Reading a nanobody interface on a winged helix-turn-helix protein

The starting design is a nanobody set against a winged helix-turn-helix domain-containing protein from Sulfolobaceae. Every structure and binding change described here is a computational prediction, not an experimental observation.

Target sequence: MFPSRKKRTEFDIEHDILSACKSGIRKTALMYKANLSYELAKKYISRLLRRGFISFDGTLYYTTESGLKRLEDLEEFQKKRSEFEAICEKLRSASRDMPEEDTTKKEGHRFFGRTMEKKGRHT

Starting nanobody: QVQLQESGGGLVEAGGSLRLSCLGSGLIDDILSMGWFRQAPGKEREFVASIGQDGGATNYADSVKGRFTISRDNAKNTVYLQMSSLKPEDTAVYYCAGLIGDDPYVWGQGTQVTVSS

In silico complex, binder last:
């Protein structure tokens, strides 16, 4: 599989909301800081409220003590995901990149654009 | 529609305890969070405690942490505020509140708590 990295997962959205609410935040500022459309805000703010990970004091949204614990778990998840992705990229680069030399490409783009690039010796 | 009814207020000596109850009726499944607010004479209404509908996770104002406990009995559609080590500055009208969708809160009519020294 080859998931797009352009979109956040549900856990990433939760992470961004919980992080933004640590010191208290108004709804409109929360939506901008956590990059929430109206539909994402409606879905995830209500979910986090129902689970008690954020609270609303009449003016500001705050990450609760249980929300801070959830945030730690989400950050650990993101860290492990990044470690896994780095290993995958290391394995993919080794199998795509040539054993000989690589100076045939000067910069920016992978070689082999062809290959590699292009990539690679692809075939 | 949601209706909230508080009970359990009264007069109590400093250091004493009270348990407030908030009974919800109507479309209570639409509530995202339940909480307690209080308003002392001449002051603005302030947050006291809240509890999430699904997970039971709680939050407290610093002024009541360690002394007040919010809990929920889903079978009875009731949210409780157990107040201990009461101080005269806890004297206020206590309001149950339910958060539905976006703002604003649905409010109960309030119950008076008076803590004498």
């Amino acid at each position: 599989m080859f998931p797009s990295r352009k979109k956040r997962t549900e856990f990433d959205i939760e992470h961004d909301i919980l992080s933004a609410c640590k010191s208290g935040i108004r709804k409109t500022a929360l939506m901008y800081k956590a990059n929430l459309s109206y539909e994402l805000a409606k879905k995830y703010i209500s979910r986090l409220l129902r689970r008690g990970f954020i609270s609303f004091d009449g003016t500001l949204y705050y990450t609760t003590e249980s929300g801070l614990k959830r945030l730690e778990d989400l950050e650990e998840f993101q860290k492990k995901r990044s470690e896994f992705e780095a290993i995958c990229e290391k394995l993919r680069s080794a199998s795509r990149d040539m054993p000989e030399e690589d100076t045939t490409k000067k910069e920016g783009h992978r070689f082999f654009g062809r290959t590699m690039e292009k990539k690679g010796r692809h075939t | 529609q949601v209706q909230l009814q508080e009970s359990g207020g009264g007069l109590v000596e400093a250091g004493g305890s009270l348990r407030l109850s908030c009974l919800g009726s109507g479309l209570i499944d639409d509530i995202l969070s339940m909480g307690w607010f209080r308003q002392a004479p001449g002051k603005e209404r302030e947050f006291v405690a809240s509890i999430g509908q699904d997970g039971g996770a709680t939050n407290y104002a610093d002024s009541v942490k360690g002394r007040f406990t919010i809990s929920r009995d889903n079978a009875k559609n009731t949210v409780y505020l157990q107040m201990s080590s009461l101080k005269p500055e806890d004297t206020a009208v206590y309001y149950c509140a339910g958060l539905i969708g976006d703002d604003p809160y649905v409010w109960g009519q309030g119950t008076q708590v008076t803590v004498s020294s």

Residues are numbered sequentially along each chain, not by an antibody scheme. The binder's CDR1 and CDR2 loops meet a target helix, where binder Asp29, Ile31, Leu32, Gln53 and Asp54 gather around target Arg50. Further along CDR2, Ala57 rests on target Gly52 and Asn59 hydrogen-bonds to target Ser55. From CDR3, Leu99 and Tyr105 lie against target Phe56, on a strand. Each mutant is made from the best design so far and compared with it.

Q: Is A57D, in CDR2, beneficial, detrimental or neutral?

A: Detrimental, by prediction. Binder Ala57 sits against Gly52 in a target loop, and with aspartate there the model finds no reliable pose. Burying a charge may be costly, but no new contacts are available to confirm that.

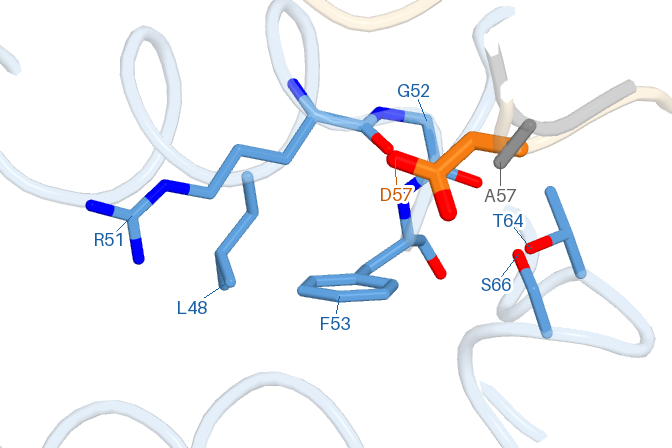
A57D laid onto the earlier pose near target Gly52 and Ser66, with the old side chain gray, the new one orange and target residues blue. The close-ups each come from a single predicted structure, whose polar contacts are dashed; the discussion ignores those that don't recur across predictions.

Q: Does L99D, in CDR3, undermine what the design already does well?

A: Yes, predicted binding weakens. Binder Leu99 covers target Leu49 and Phe56, and the mutant has no dependable placement. A charged carboxylate is probably a poor partner for these oily side chains.

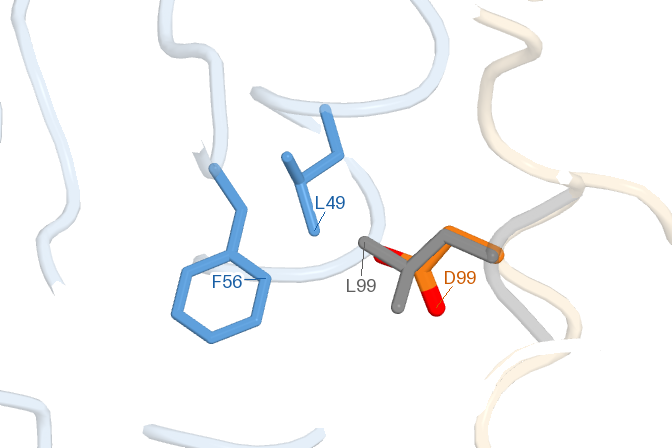
L99D overlaid on the earlier pose beside target Leu49 and Phe56.

Q: In the model, do L32T and A57D together tighten or loosen the complex?

A: They loosen it. Binder Leu32, in CDR1, lies across target Ser46, Leu49 and Arg50, and the mutant's position is uncertain. A57D already loses alone, so threonine's share is unclear.

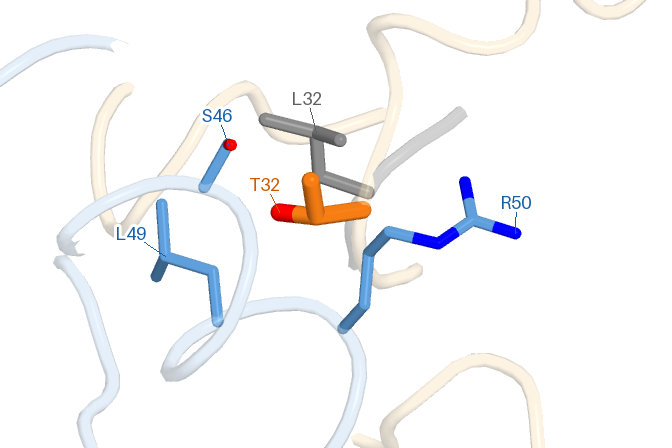
L32T superimposed on the earlier pose at target Ser46, Leu49 and Arg50.

Q: Would G52A, A57D and G101E be a step backward?

A: No, a predicted step forward, and all three are carried on. Binder Ala52, like the glycine before it, only grazes the target. Binder Asp57 stays against target Gly52 and adds a hydrogen bond to Ser66. In CDR3, Glu101 reaches target Lys42, a suitable neighbour for an acid, where glycine had no steady contact. Since A57D loses alone, its companions evidently matter, though neither is isolated.

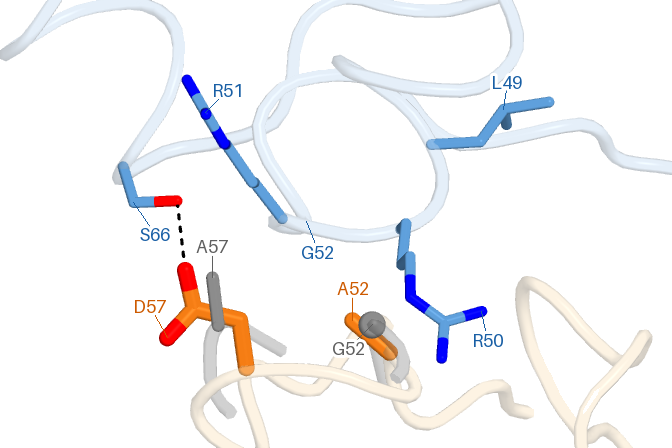
A57D and G52A with target Leu49, Arg50, Arg51, Gly52 and Ser66.

Q: Which label fits Y105W, in CDR3: beneficial, detrimental or neutral?

A: Neutral in the model, so tyrosine stays. Tryptophan still leans on target Phe56 but loses tyrosine's hydrogen bond to that residue's backbone. This suggests that the ring matters more than the hydroxyl.

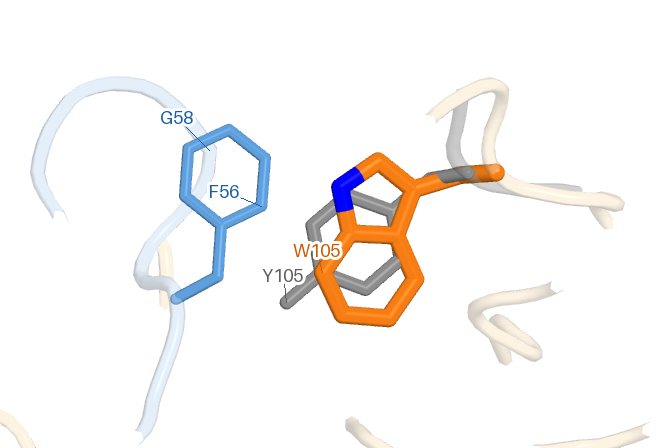
Y105W beside target Phe56 and Gly58.

Q: Do L32S, D57K and Y105I undermine the best design so far?

A: Yes, predicted binding falls sharply, and no trustworthy pose emerges. Serine shrinks the binder's cover on the target helix, lysine reverses the charge near target Ser66, and isoleucine removes the ring beside target Phe56. Any of these could contribute.

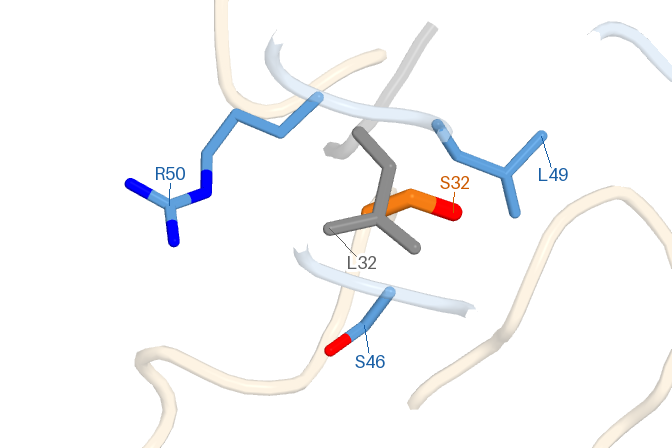
L32S with target Ser46, Leu49 and Arg50.

Q: Does D54Y, in CDR2, tighten or loosen the modelled complex?

A: It loosens it greatly. Binder Asp54 meets target Arg50 through packing, a backbone hydrogen bond and a salt bridge. With tyrosine the model cannot settle on a pose, perhaps because a bulky neutral ring suits this positive corner poorly.

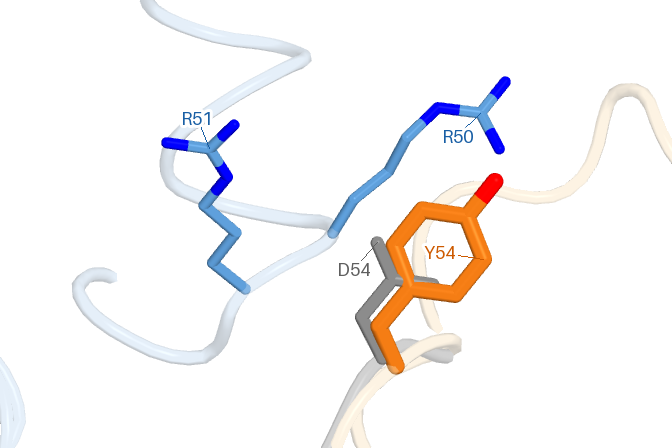
D54Y next to target Arg50 and Arg51.

Q: Would L32W with Q53E set this binder back?

A: Yes, predicted binding is far worse. Binder Leu32 and Gln53 both press on target Arg50, and the mutant cannot be placed with confidence. Tryptophan may crowd the helix, but the new charge changes things too.

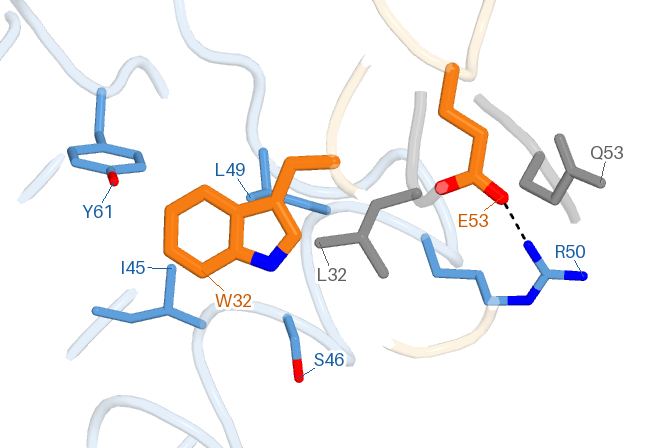
L32W and Q53E near target Ser46, Leu49 and Arg50.

Q: Are D29L, L32H and S50Y beneficial, detrimental or neutral?

A: Strongly detrimental, the model says, and the pose is unresolved. In the best design so far, binder Asp29 only brushes target Arg50, and binder Ser50 only brushes target Ser55. Losing an acid, making position 32 more polar and adding bulk at 50 are all possible causes.

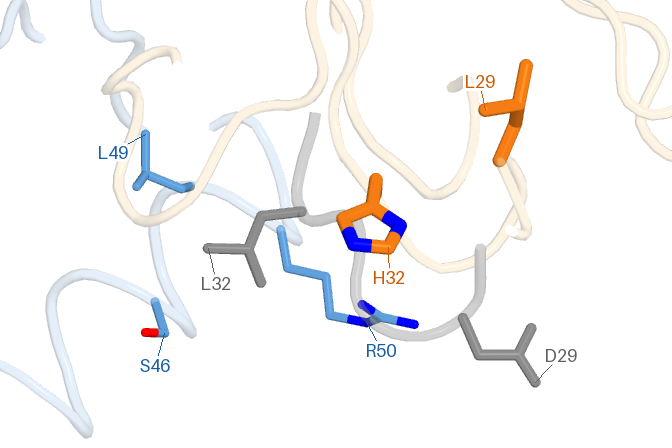
L32H and D29L laid over the earlier pose at target Ser46, Leu49 and Arg50.

Q: Do D54E and Y105F undermine the existing interface?

A: No, they are predicted to build on it, and both are kept. Binder Glu54 gives up the salt bridge but retains the backbone hydrogen bond to target Arg50 and now lies along Arg51 too. Binder Phe105 loses the hydroxyl's hydrogen bond while covering target Gly58 as well as Phe56. Broader packing may explain the gain, which belongs to the pair.

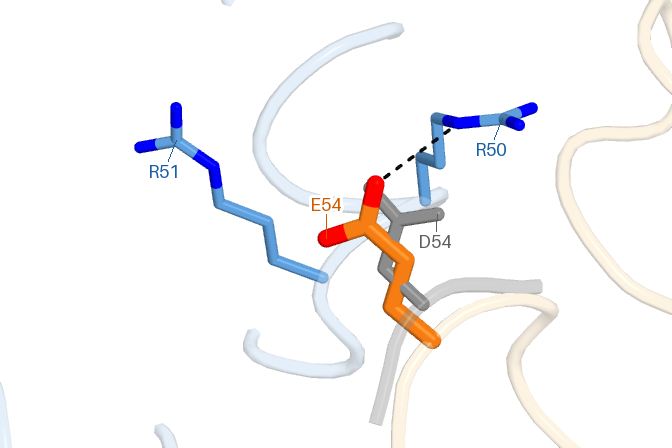
D54E with target Arg50 and Arg51.

Q: In the model, do S50F, N59T and F105Y tighten or loosen the complex?

A: They loosen it considerably. Binder Phe50 gains contact with target Leu49 and Ser55, and Tyr105 recovers its hydrogen bond, but Thr59 loses asparagine's bond to target Ser55. Binder Asp102 picks up contacts, while Asp29, Leu32 and Asp57 let go of target Arg50, Leu49 and Gly52, respectively. The new ring at 50 may nudge the binder out of its seat.

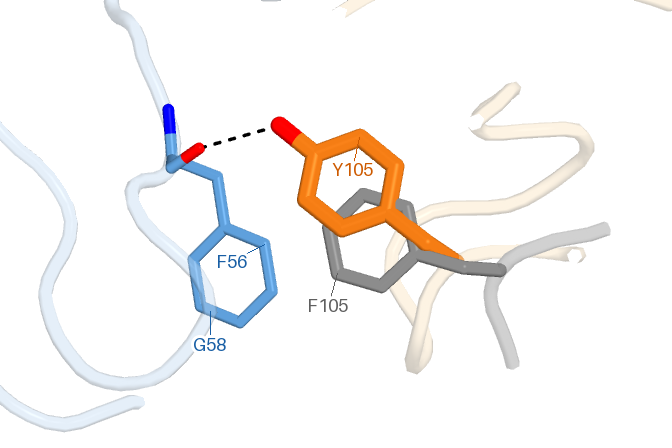
F105Y beside target Phe56 and Gly58.

Q: Would S50K, D57S and N59H, all in CDR2, be a step backward?

A: Yes, a large one by prediction. Binder Lys50 hardly reaches the target strand, Ser57 trades the hydrogen bond to target Ser66 for one to the Gly52 backbone, and His59 preserves the bond to target Ser55. These modest changes do not explain so large a loss.

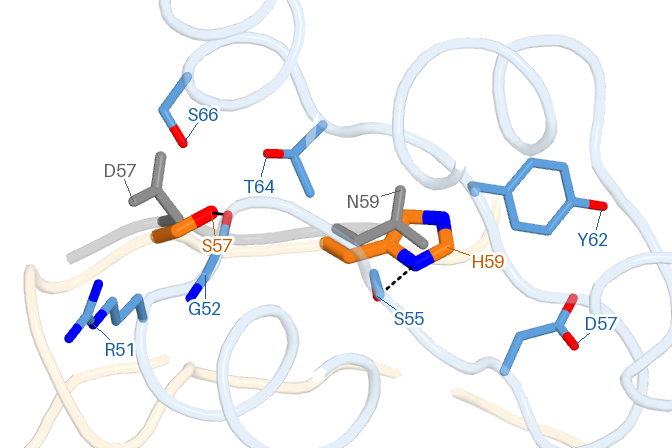
D57S and N59H among target Gly52, Ser55, Tyr62, Thr64 and Ser66.

Q: Should L32R, S50D and N59R be called beneficial, detrimental or neutral?

A: Heavily detrimental in the prediction, with no convincing pose. All three introduce charges into the binder's face. Arginine at 32 may be repelled by target Arg50, though the other substitutions could matter as much.

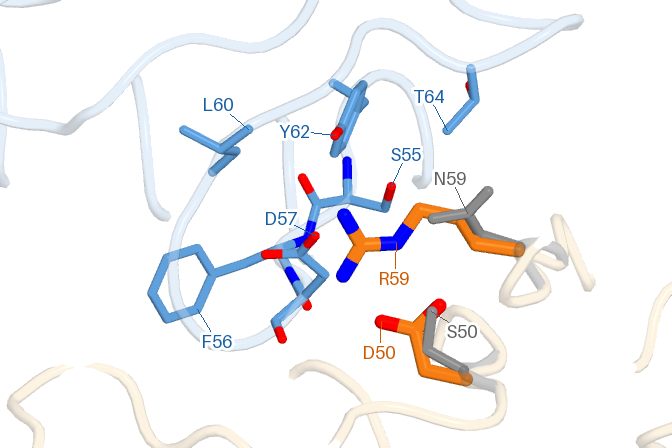
N59R and S50D overlaid on the earlier pose near target Ser55, Phe56 and Tyr62.

Q: Do D29E, N59I and F105N undermine the best design so far?

A: Yes, expected binding drops steeply. Binder Glu29 keeps the backbone hydrogen bond to target Arg50. Binder Ile59 loses its bond to target Ser55 but reaches Tyr62, and binder Asp57 gains target Thr64. Binder Asn105, however, has no lasting contact, making the missing ring against target Phe56 a likely contributor.

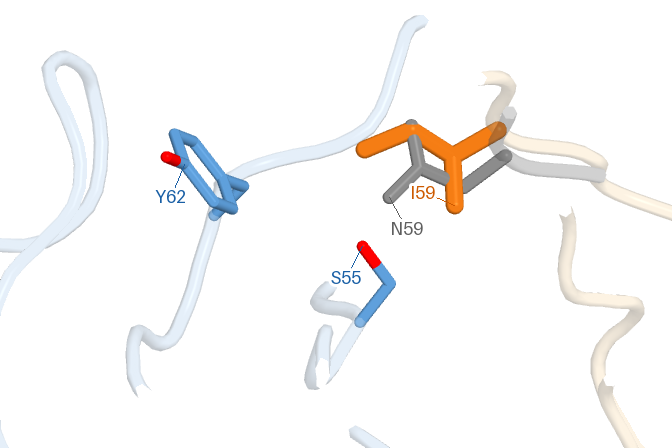
N59I with target Ser55 and Tyr62.

Q: Does L32T alone tighten or loosen the computed complex?

A: It loosens it markedly. Threonine touches the same target residues, Ser46, Leu49 and Arg50, while binder Glu101 slips off target Lys42. The shorter, more polar side chain probably fills the site less well. Having the same neighbours need not mean having the same fit.

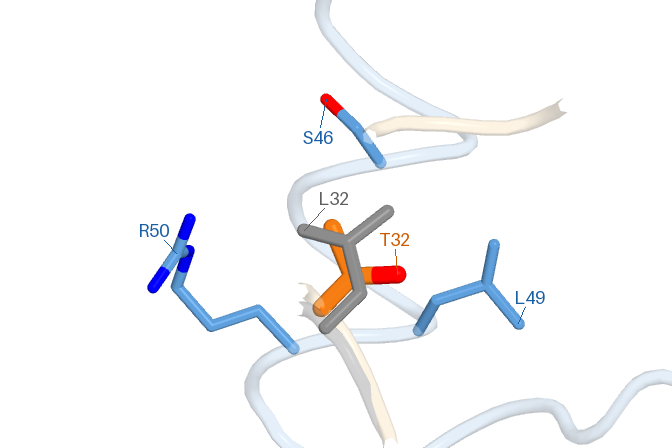
L32T against target Ser46, Leu49 and Arg50.

Q: Would L32S, D57T and D102E be a step backward?

A: Yes, modelled binding worsens greatly. In CDR3, Glu102 turns a glancing contact into a salt bridge with target Lys27, and Glu101 forms one with target Lys42. Yet binder Ser32 loses target Ser46, and Thr57 loses the bond to target Ser66. The new charge pairs apparently cannot repay the losses, which again include leucine.

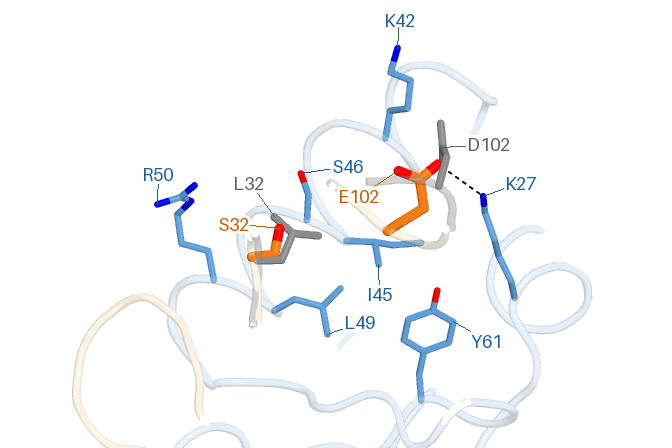
D102E and L32S near target Lys27, Lys42, Leu49 and Arg50, with the old binder laid onto the new pose.

Q: Is the reversal D57A beneficial, detrimental or neutral?

A: Neutral by prediction, so aspartate remains. Alanine still rests on target Gly52, and losing the hydrogen bond to target Ser66 costs nothing evident. Aspartate is thus unfavorable in the starting design and dispensable here, so its effect seems to depend on the surrounding sequence.

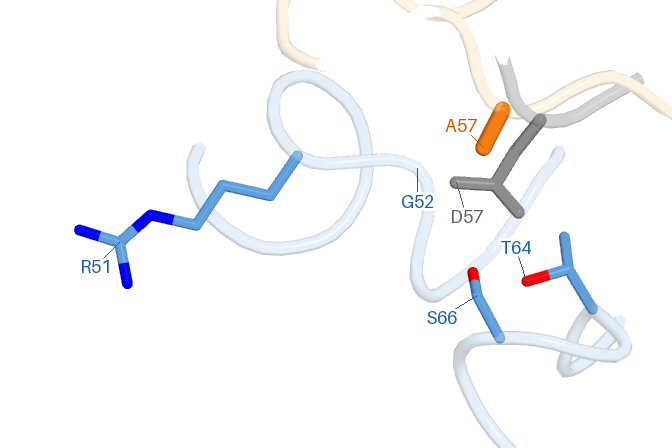
D57A near target Gly52, Thr64 and Ser66.

Q: Does N59W undermine what the best design so far does well?

A: No, it improves predicted binding and is kept. Tryptophan gives up the hydrogen bond to target Ser55 but spreads across Ser55, Tyr62 and Thr64, while the binder's framework Phe37 loses touch with target Gly58. A broad, flat ring appears to suit this surface better than a small amide.

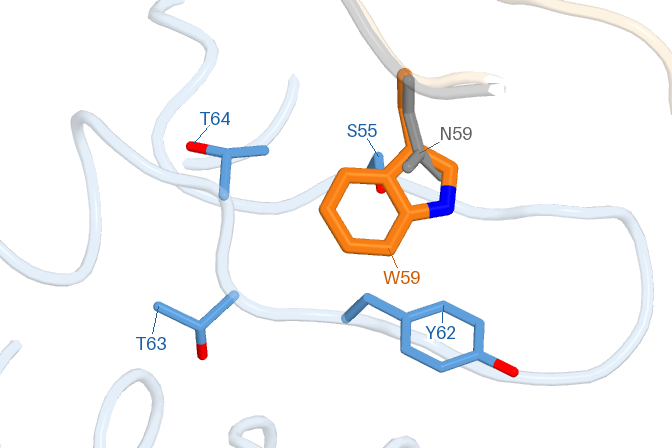
N59W with target Ser55, Tyr62, Thr63 and Thr64.

That mutant is the best overall. It carries G52A, D54E, A57D, N59W, G101E and Y105F, and has a confidently modelled interface and far better predicted binding than the start.

Final nanobody: QVQLQESGGGLVEAGGSLRLSCLGSGLIDDILSMGWFRQAPGKEREFVASIAQEGGDTWYADSVKGRFTISRDNAKNTVYLQMSSLKPEDTAVYYCAGLIEDDPFVWGQGTQVTVSS

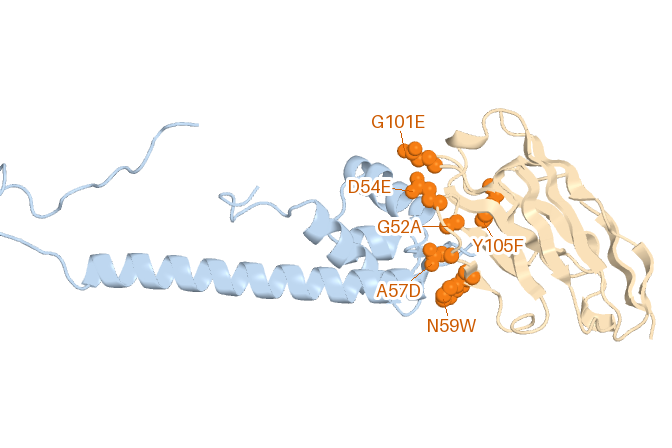
The final complex, with the target pale blue, the binder pale orange and side chains that differ from the start as orange spheres.

The predictions favor a binder that covers the target's Leu49 and Phe56 with nonpolar side chains: leucine at binder positions 32 and 99, and an aromatic ring at 105. They favor tryptophan at 59, over target Ser55, Tyr62 and Thr64. Around target Arg50, they favor backbone hydrogen bonds from binder positions 29, 31 and 54, with an acid at 54. Glutamate at 101 suits target Lys42, though its benefit is seen only alongside other substitutions. Position 57 accepts alanine or aspartate in the improved design.

The predictions argue against replacing Leu32, putting aspartate at 99 or putting tyrosine at 54. Bulky or charged replacements for binder Ser50 also fare badly, though always in combination. On this target, close packing appears to count for more than an extra hydrogen bond or salt bridge.